# Nanobody design review: UPF0225 protein NCTC13159_02152

The nanobody covers a surface of the Pseudomonadota UPF0225 protein NCTC13159_02152 made of strands, neighbouring loops and part of a helix, where aromatic and aliphatic side chains mix with charged ones. All structures and outcomes here are computed, and nothing was measured in the laboratory.

Target sequence: MARPDSSRPRAPENEREACPCGGLAFADCCGRYLEHGDIPPTAEALMRSRYTAFVRHDAPYLLDTWAARTRPAALDFADAPQWLGLQVKAHVQHDDTHAEVEFVARYKVGGRAHRLHERSRFERSNDGRWRYIDGDLFE

Starting nanobody: EVQLVESGGGLVQTGGSLRLSCTASGSTFRIILLGWYRQVPGTQYELVAGITSGGDADYEDSVKGRFTISRDNAKNTLYLQMNSLKPEDTGMYYCAGLLSGPWVFSWGQGTQVTVSS

A model of the two together, with the target as the first chain:
Amino acid sequence: MARPDSSRPRAPENEREACPCGGLAFADCCGRYLEHGDIPPTAEALMRSRYTAFVRHDAPYLLDTWAARTRPAALDFADAPQWLGLQVKAHVQHDDTHAEVEFVARYKVGGRAHRLHERSRFERSNDGRWRYIDGDLFE
Amino acid sequence: EVQLVESGGGLVQTGGSLRLSCTASGSTFRIILLGWYRQVPGTQYELVAGITSGGDADYEDSVKGRFTISRDNAKNTLYLQMNSLKPEDTGMYYCAGLLSGPWVFSWGQGTQVTVSS
């Protein structure tokens, strides 16, 4: 194989790995939501878990945490970016059912780093769960 | 459904100029137009010119000084002005964008640029 093997699977599960979202080890952070079914208690926790789900190509989690009216029919990761990190800049809860999270996610394409800077909107659905609606991009 | 449509390619002699355009349409998701990539047959895609959200341009070394990327946000259009073209610039040129929301790249169908000796 001519390329460096950075795509090689991570170390076995008995070795702790940092959560992609920048929190604690994955198992103690977003792994609670993605793998154990815990419910994110805030829009920020949800947003961090969705970022981690994008890194891991977890389409079922992403679609289930999307508001129905804005949800895409499917997700295809064939052309997904290589994510490099997340910085949450602000979390504002407007009321019991509406919140916003501002963040910067870094990604690589063509060997160069880029920034996705977004203020995402979230709502709490009738089942009590936060879901992603859409967002505004910073220029 | 996002659609990126490239245009402006064609056959031109060495030293000539072309202007590529890429227009994004047809989606409820916003798209961040990222830049121009090219594929020479038998190779992988390579970045030719990129543009950040703040308007900063970045170029492959071999095109610096000859190519200029620009963006018209009102028209949702990305441009590549290509001057002093060389035979090694020959290839299929693709516009790329990132869909906000689903966070996946979107690519156009490509426009062929052929530079003759």
């Amino acid at each position: 194989m001519a390329r460096p093997d950075s795509s090689r699977p991570r170390a076995p599960e008995n070795e702790r790995e940092a959560c992609p979202c920048g929190g604690l080890a994955f198992a103690d952070c977003c792994g609670r939501y993605l793998e154990h079914g815990d419910i994110p208690p805030t829009a920020e926790a949800l947003m961090r878990s969705r970022y981690t789900a994008f890194v891991r190509h977890d389409a079922p989690y992403l679609l289930d945490t999307w508001a129905a009216r804005t949800r895409p029919a499917a997700l295809d990761f064939a052309d997904a970016p290589q994510w490099l990190g997340l910085q949450v800049k602000a979390h504002v809860q407007h009321d019991d059912t509406h919140a916003e999270v501002e963040f910067v996610a870094r990604y690589k394409v063509g060997g160069r780093a880029h920034r996705l800077h977004e203020r995402s909107r979230f709502e709490r659905s009738n089942d009590g769960r936060w879901r992603y609606i859409d967002g505004d991009l910073f220029e | 459904e996002v659609q990126l449509v490239e245009s402006g390619g064609g056959l031109v002699q060495t030293g000539g100029s072309l202007r590529l355009s890429c227009t994004a349409s047809g989606s409820t998701f916003r798209i961040i137009l990222l830049g121009w990539y090219r594929q020479v047959p038998g190779t992988q895609y390579e970045l030719v010119a990129g543009i950040t959200s703040g308007g900063d341009a970045d170029y492959e070394d071999s095109v610096k000084g000859r190519f200029t990327i620009s963006r018209d946000n009102a028209k949702n259009t990305l441009y590549l002005q290509m001057n002093s073209l060389k035979p090694e610039d020959t290839g299929m040129y693709y516009c790329a964008g990132l869909l906000s929301g689903p966070w996946v790249f979107s690519w156009g169908q490509g426009t062929q640029v052929t530079v003759s000796s």

Numbering is sequential along each chain and follows no antibody scheme. At the start, the binder's CDR3 sets Trp103 among target Tyr51, Phe54, Trp83, Phe103 and Leu116. CDR1 reaches target Trp66, Tyr107 and Leu137, while Asp58 in CDR2 forms a salt bridge with target Arg112. Each round alters the parent sequence, the best design so far. Changed residues always belong to the binder.

## Round 1: Gly54→Ala

Gly54→Ala in CDR2 ranks about level with the parent sequence. Glycine has no steady partner, and the added methyl only grazes target Glu139, while binder Arg30 loses target Leu137. The change is not kept.

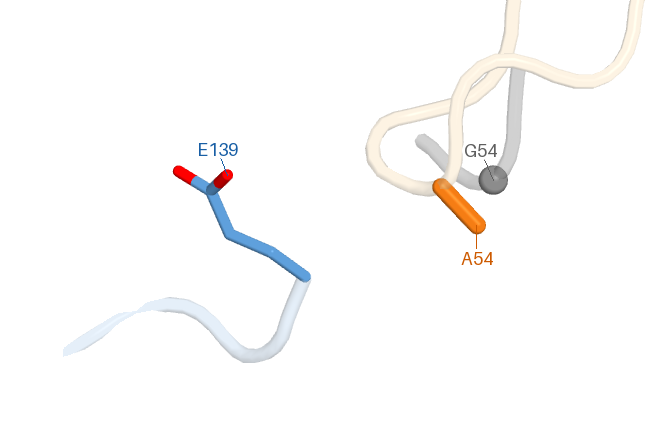
Gly54→Ala beside target Glu139, with the old side chain gray, the new one orange and target residues blue. Dashes in these pictures mark polar contacts in a single prediction; the text counts only contacts that most of the models share.

## Round 2: Gly101→Ile

With Gly101→Ile in CDR3, the design ranks far lower. Glycine lies just within reach of target Phe54, Trp66 and Tyr132, whereas the variant cannot be placed reliably. A branched side chain may crowd this spot or strain the loop.

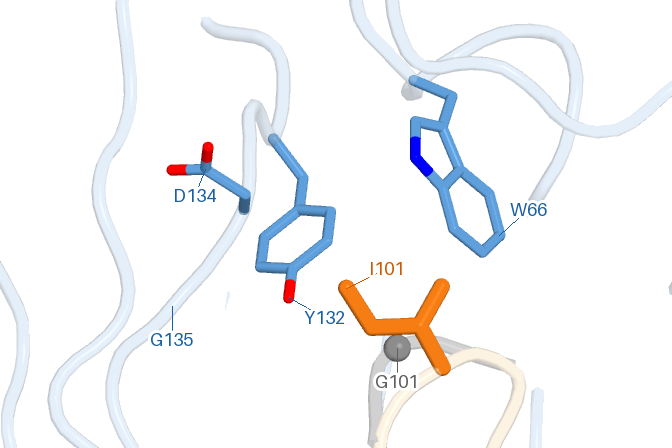
Gly101→Ile with target Trp66, Tyr132, Asp134 and Gly135.

## Round 3: Pro102→Gly/Val104→Gly

Pro102→Gly/Val104→Gly also ranks far lower. In the parent sequence, proline rests against target Trp66 and valine skims Asp76 and Asp79 through Pro81. The variant's binding mode is uncertain. Glycines on both sides of binder Trp103 may leave CDR3 too flexible, though their effects cannot be separated.

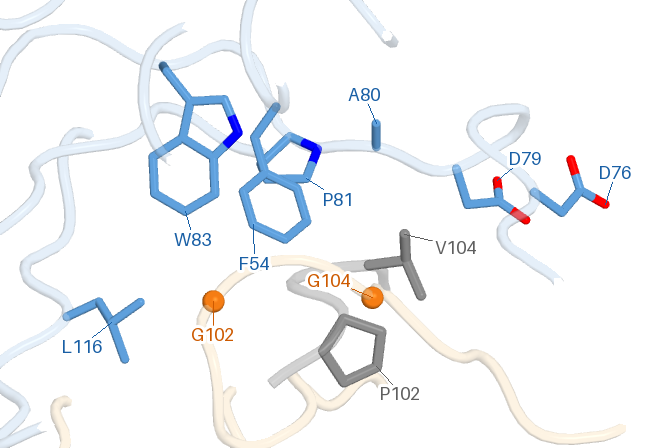
Pro102→Gly/Val104→Gly laid onto the earlier pose, near target Phe54, Asp76, Asp79, Pro81 and Trp83.

## Round 4: Pro102→Leu

Pro102→Leu leaves the ranking essentially unchanged. Leucine preserves the contact with target Trp66 and adds Pro72, but binder Phe29 loses Trp66. Gain and loss may cancel, and the starting design remains the parent sequence.

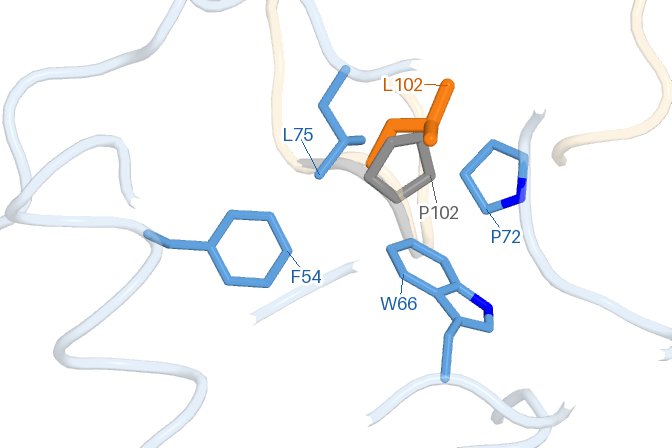
Pro102→Leu with target Phe54, Trp66, Pro72 and Leu75.

## Round 5: Thr28→Ile/Ser100→Thr

Thr28→Ile/Ser100→Thr ranks higher, and both changes carry forward. In CDR1, Ile28 meets target Thr70, where threonine had no stable contact. In CDR3, Thr100 stays against target Leu137 but lacks serine's hydrogen bond to Glu118.

Binder Phe29 trades target Pro72 for Tyr132 and Asp134, binder Ile32 gains Leu116, and binder Tyr37 loses Val109. Added nonpolar contact plausibly outweighs the losses, but neither change can be credited alone.

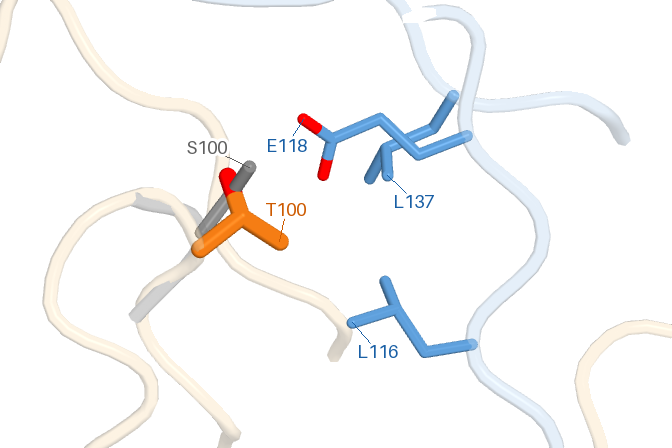
Ser100→Thr with target Leu116, Glu118 and Leu137.

## Round 6: Ile31→Pro/Gly54→Val

The pair Ile31→Pro/Gly54→Val ranks lower. Pro31 in CDR1 brushes target Leu137, where isoleucine had no steady partner, and Val54 firms up a marginal contact with target Glu139. However, binder Phe29 loses Tyr132 and Asp134, and binder Arg30 loses Leu137. Poorer seating of CDR1 may explain why this pair is dropped.

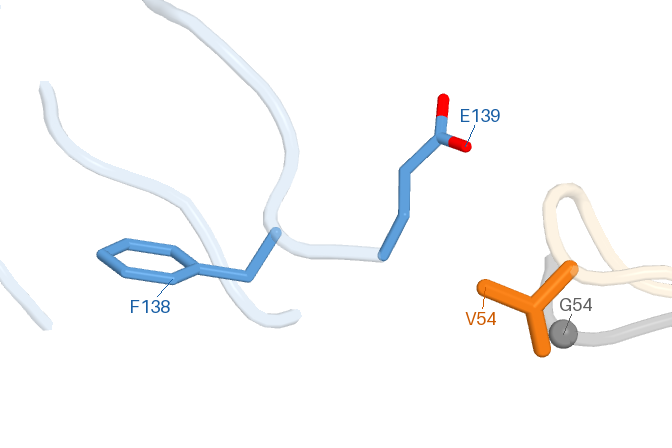
Gly54→Val near target Phe138 and Glu139, with the old binder laid onto the new pose.

## Round 7: Thr100→Ser/Val104→Glu

Thr100→Ser/Val104→Glu ranks below the parent sequence. Serine still touches target Leu137. Glu104 replaces valine's light contact with a carboxylate close to target Asp76, and binder Ile28 and Phe29 lose the contacts gained in round 5. Repulsion between the acids is a plausible cause, although the return to serine may contribute.

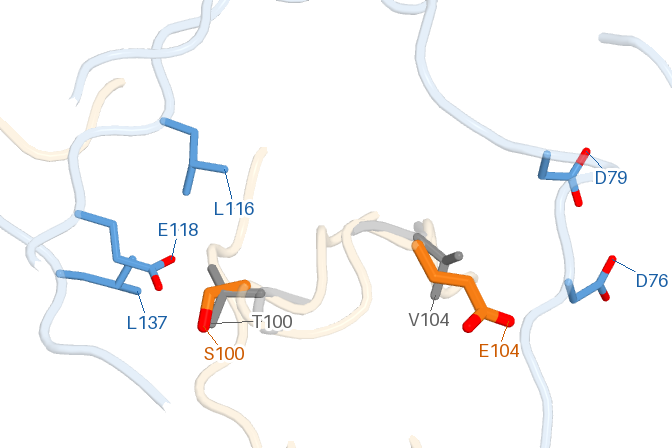
Thr100→Ser/Val104→Glu with target Asp76, Asp79, Leu116, Glu118 and Leu137.

## Round 8: Leu33→Phe/Gly54→Val

Leu33→Phe/Gly54→Val ranks higher and becomes the parent sequence. Leu33 in CDR1 had no lasting contact, whereas phenylalanine lies against target Tyr107, Val109 and His114, an aromatic and aliphatic patch well suited to a ring. Val54 again meets Glu139.

The pose shifts. Binder Ile32 gains target Tyr107, Val104 gains Phe77, and framework Trp107 hydrogen-bonds to Asp79. Meanwhile, binder Ile28 loses Thr70, and Phe29 loses Trp66 and Tyr132. The new ring is an attractive explanation, but it is not tested without Val54.

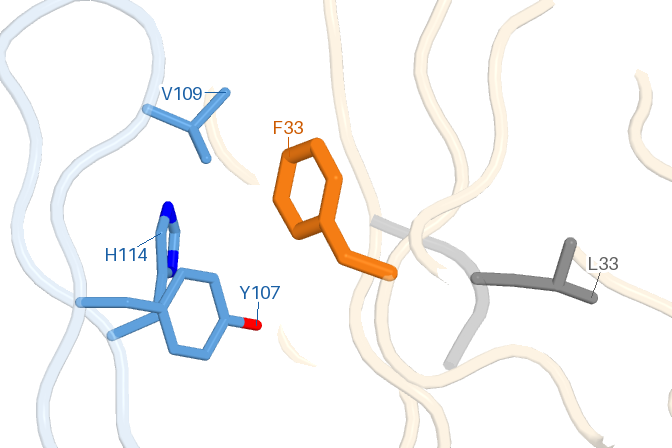
Leu33→Phe with target Tyr107, Val109 and His114.

## Round 9: Phe105→Tyr

Phe105→Tyr in CDR3 ranks lower. Phenylalanine touches target Asp79 and Val109, but tyrosine retains only Asp79. A new hydrogen bond from binder Thr100 to target Glu118 does not compensate. The hydroxyl may pull the ring away from its nonpolar neighbour.

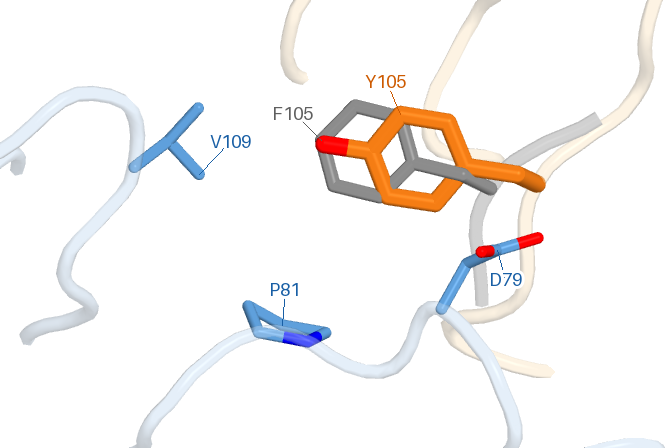
Phe105→Tyr with target Asp79, Pro81 and Val109.

## Round 10: Ser53→Asn

On its own, Ser53→Asn in CDR2 ranks higher and is kept. Serine only just reaches target Leu137. Asparagine settles against it and hydrogen-bonds to the backbone of target Phe138. The longer amide seems to offer both the reach and the polarity for this stretch near the target's C-terminus.

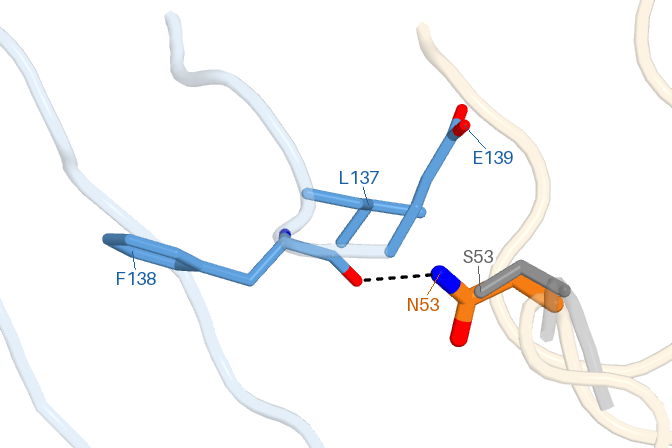
Ser53→Asn with target Leu137, Phe138 and Glu139.

## Round 11: Thr52→Ser/Tyr59→Arg

The design ranks lower with Thr52→Ser/Tyr59→Arg. Thr52 leans on target His114 and Tyr59 grazes target Arg112, but neither replacement finds a steady partner. Binder Asp58 also loses a hydrogen bond to His114. Removing threonine's methyl and adding positive charge near an arginine could each weaken the fit of CDR2.

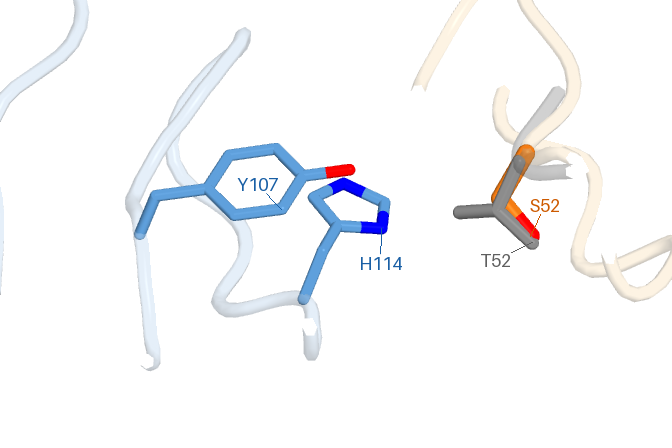
Thr52→Ser with target Tyr107 and His114.

## Round 12: Pro102→Ile

Pro102→Ile ranks lower. Both residues touch target Trp66, so the contacts do not explain the drop. Leucine was tolerated here in an earlier parent sequence, so isoleucine's branching next to the backbone may matter more than the loss of proline's ring.

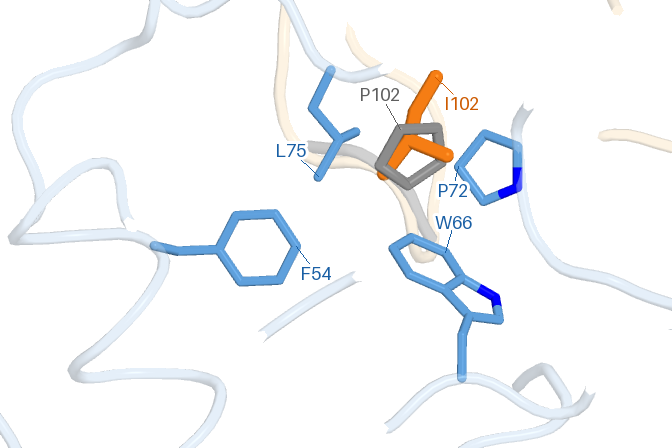
Pro102→Ile with target Phe54, Trp66, Pro72 and Leu75.

## Round 13: Ile31→Leu/Gly101→Leu

Ile31→Leu/Gly101→Leu ranks far lower. Leu31 gives up isoleucine's faint contact with target Leu137. Leu101 presses against target Phe54 and Tyr132, which glycine only skims, and binder Pro102 gains Leu75, while Asp58 loses its hydrogen bond to His114. Read alongside round 2, this suggests that bulk at position 101 disturbs the fit even when it adds contact.

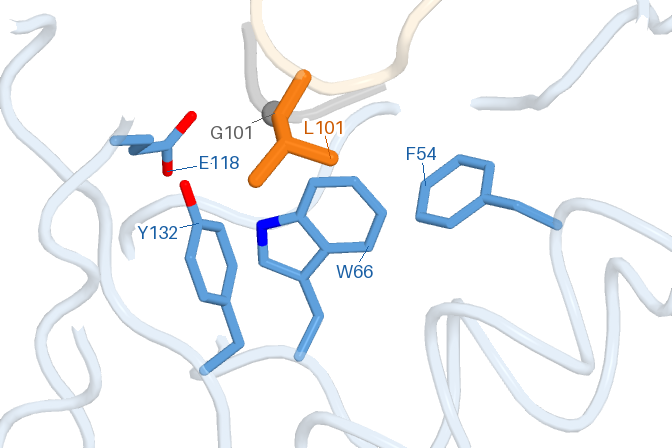
Gly101→Leu with target Phe54, Trp66, Glu118 and Tyr132.

## Round 14: Phe29→Ile/Gly101→Glu

Phe29→Ile/Gly101→Glu likewise ranks far lower. Phe29 lies against target Trp66 in the parent sequence, whereas isoleucine merely brushes Leu137. Glu101 forms a salt bridge with target Arg50 and pushes in among Phe54, Trp66 and Tyr132.

Binder Ile32 gains a backbone hydrogen bond to Tyr107 and Pro102 trades Trp66 for Leu75, while Val104 loses Phe77 and Asp58 loses its bond to His114. Crowding at 101 may again be responsible, possibly compounded by removal of the Phe29 ring.

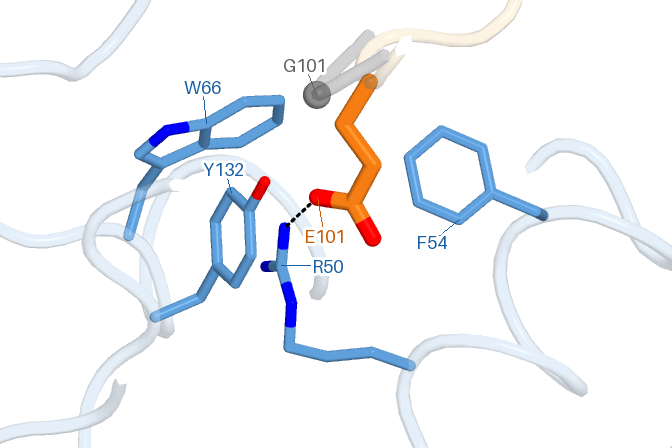
Gly101→Glu with target Arg50, Phe54, Trp66 and Tyr132.

## Round 15: Asn53→Asp

Asn53→Asp ranks lower. Aspartate keeps the contact with target Leu137 but loses the hydrogen bond to the Phe138 backbone. The two side chains are similar in shape, which points to a need for the amide's hydrogen-bond donor, or a penalty for negative charge near target Glu139.

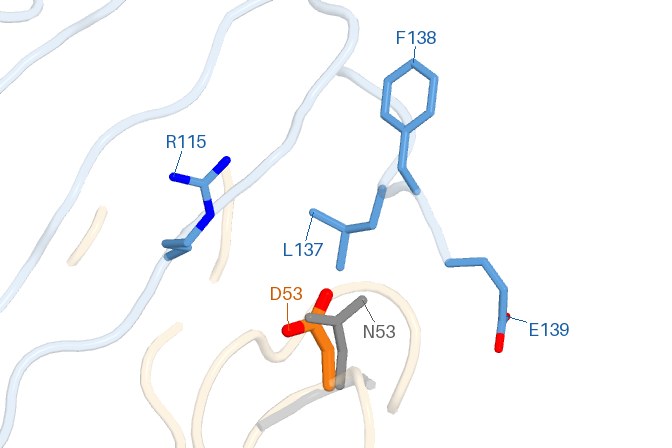
Asn53→Asp with target Arg115, Leu137, Phe138 and Glu139.

## Round 16: Arg30→Lys/Ile31→Pro

Arg30→Lys/Ile31→Pro ranks higher and is adopted. Arginine rests on target Leu137, while lysine only skirts Asp136 and Leu137. Proline, like isoleucine, touches Leu137 lightly.

The gains lie elsewhere: binder Phe29 meets target Asp134, Thr100 meets Glu118, and the Gly101 backbone hydrogen-bonds to Tyr132. The pair may reshape CDR1 so that both loops seat better. Pro31 and Val54 ranked lower together in round 6, so their value appears to depend on the surrounding sequence.

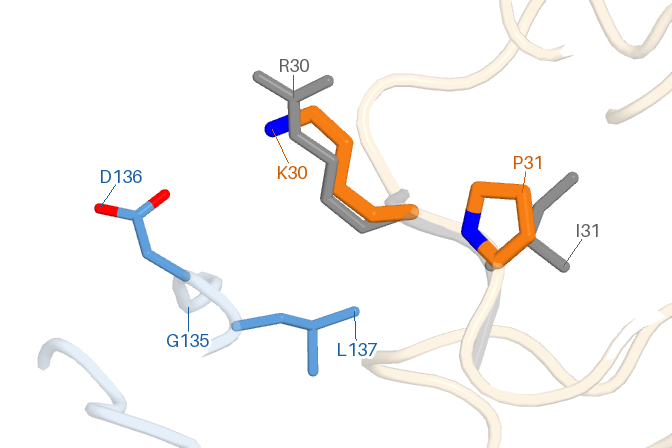
Arg30→Lys/Ile31→Pro with target Gly135, Asp136 and Leu137.

## The final design

The round 16 design is the best overall, ranking far higher than the start with a confidently predicted interface. It carries Thr28→Ile/Arg30→Lys/Ile31→Pro/Leu33→Phe/Ser53→Asn/Gly54→Val/Ser100→Thr.

Final nanobody: EVQLVESGGGLVQTGGSLRLSCTASGSIFKPIFLGWYRQVPGTQYELVAGITNVGDADYEDSVKGRFTISRDNAKNTLYLQMNSLKPEDTGMYYCAGLLTGPWVFSWGQGTQVTVSS

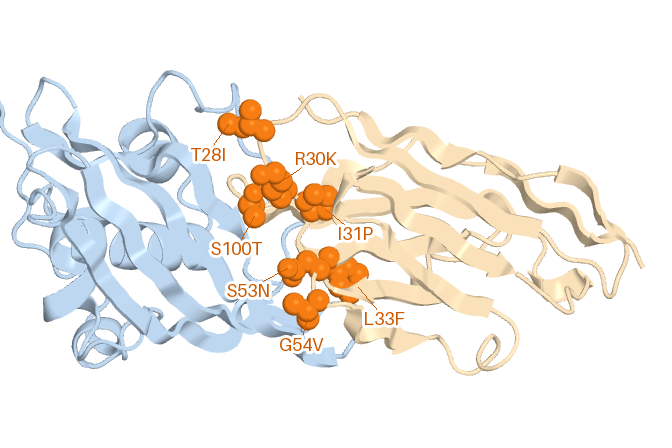
The final complex, with the target pale blue, the binder pale orange and side chains that differ from the start as orange spheres.

## What this target wants from a binder

The predictions favor a CDR3 with glycine at 101, proline at 102 against target Trp66, a nonpolar residue at 104 by Phe77 and Ala80, and phenylalanine at 105 against Val109. Binder Trp103 occupies the largely aromatic cluster around target Tyr51, Phe54 and Trp83, although it is never varied.

In CDR1, the favored design sets aromatic rings at 29, by target Trp66, and at 33, over Tyr107, Val109 and His114, with Ile32 reaching Leu116 and Leu137. In CDR2, it pairs Thr52 with target His114, Asp58 with Arg112, and a neutral amide at 53 with the Phe138 backbone. Asn53 is the only gain isolated by a single change.

The predictions argue most strongly against bulky side chains at 101 and against glycines at both 102 and 104. They also disfavor isoleucine at 102, tyrosine at 105, aspartate at 53 and, less certainly, an acid at 104 beside target Asp76.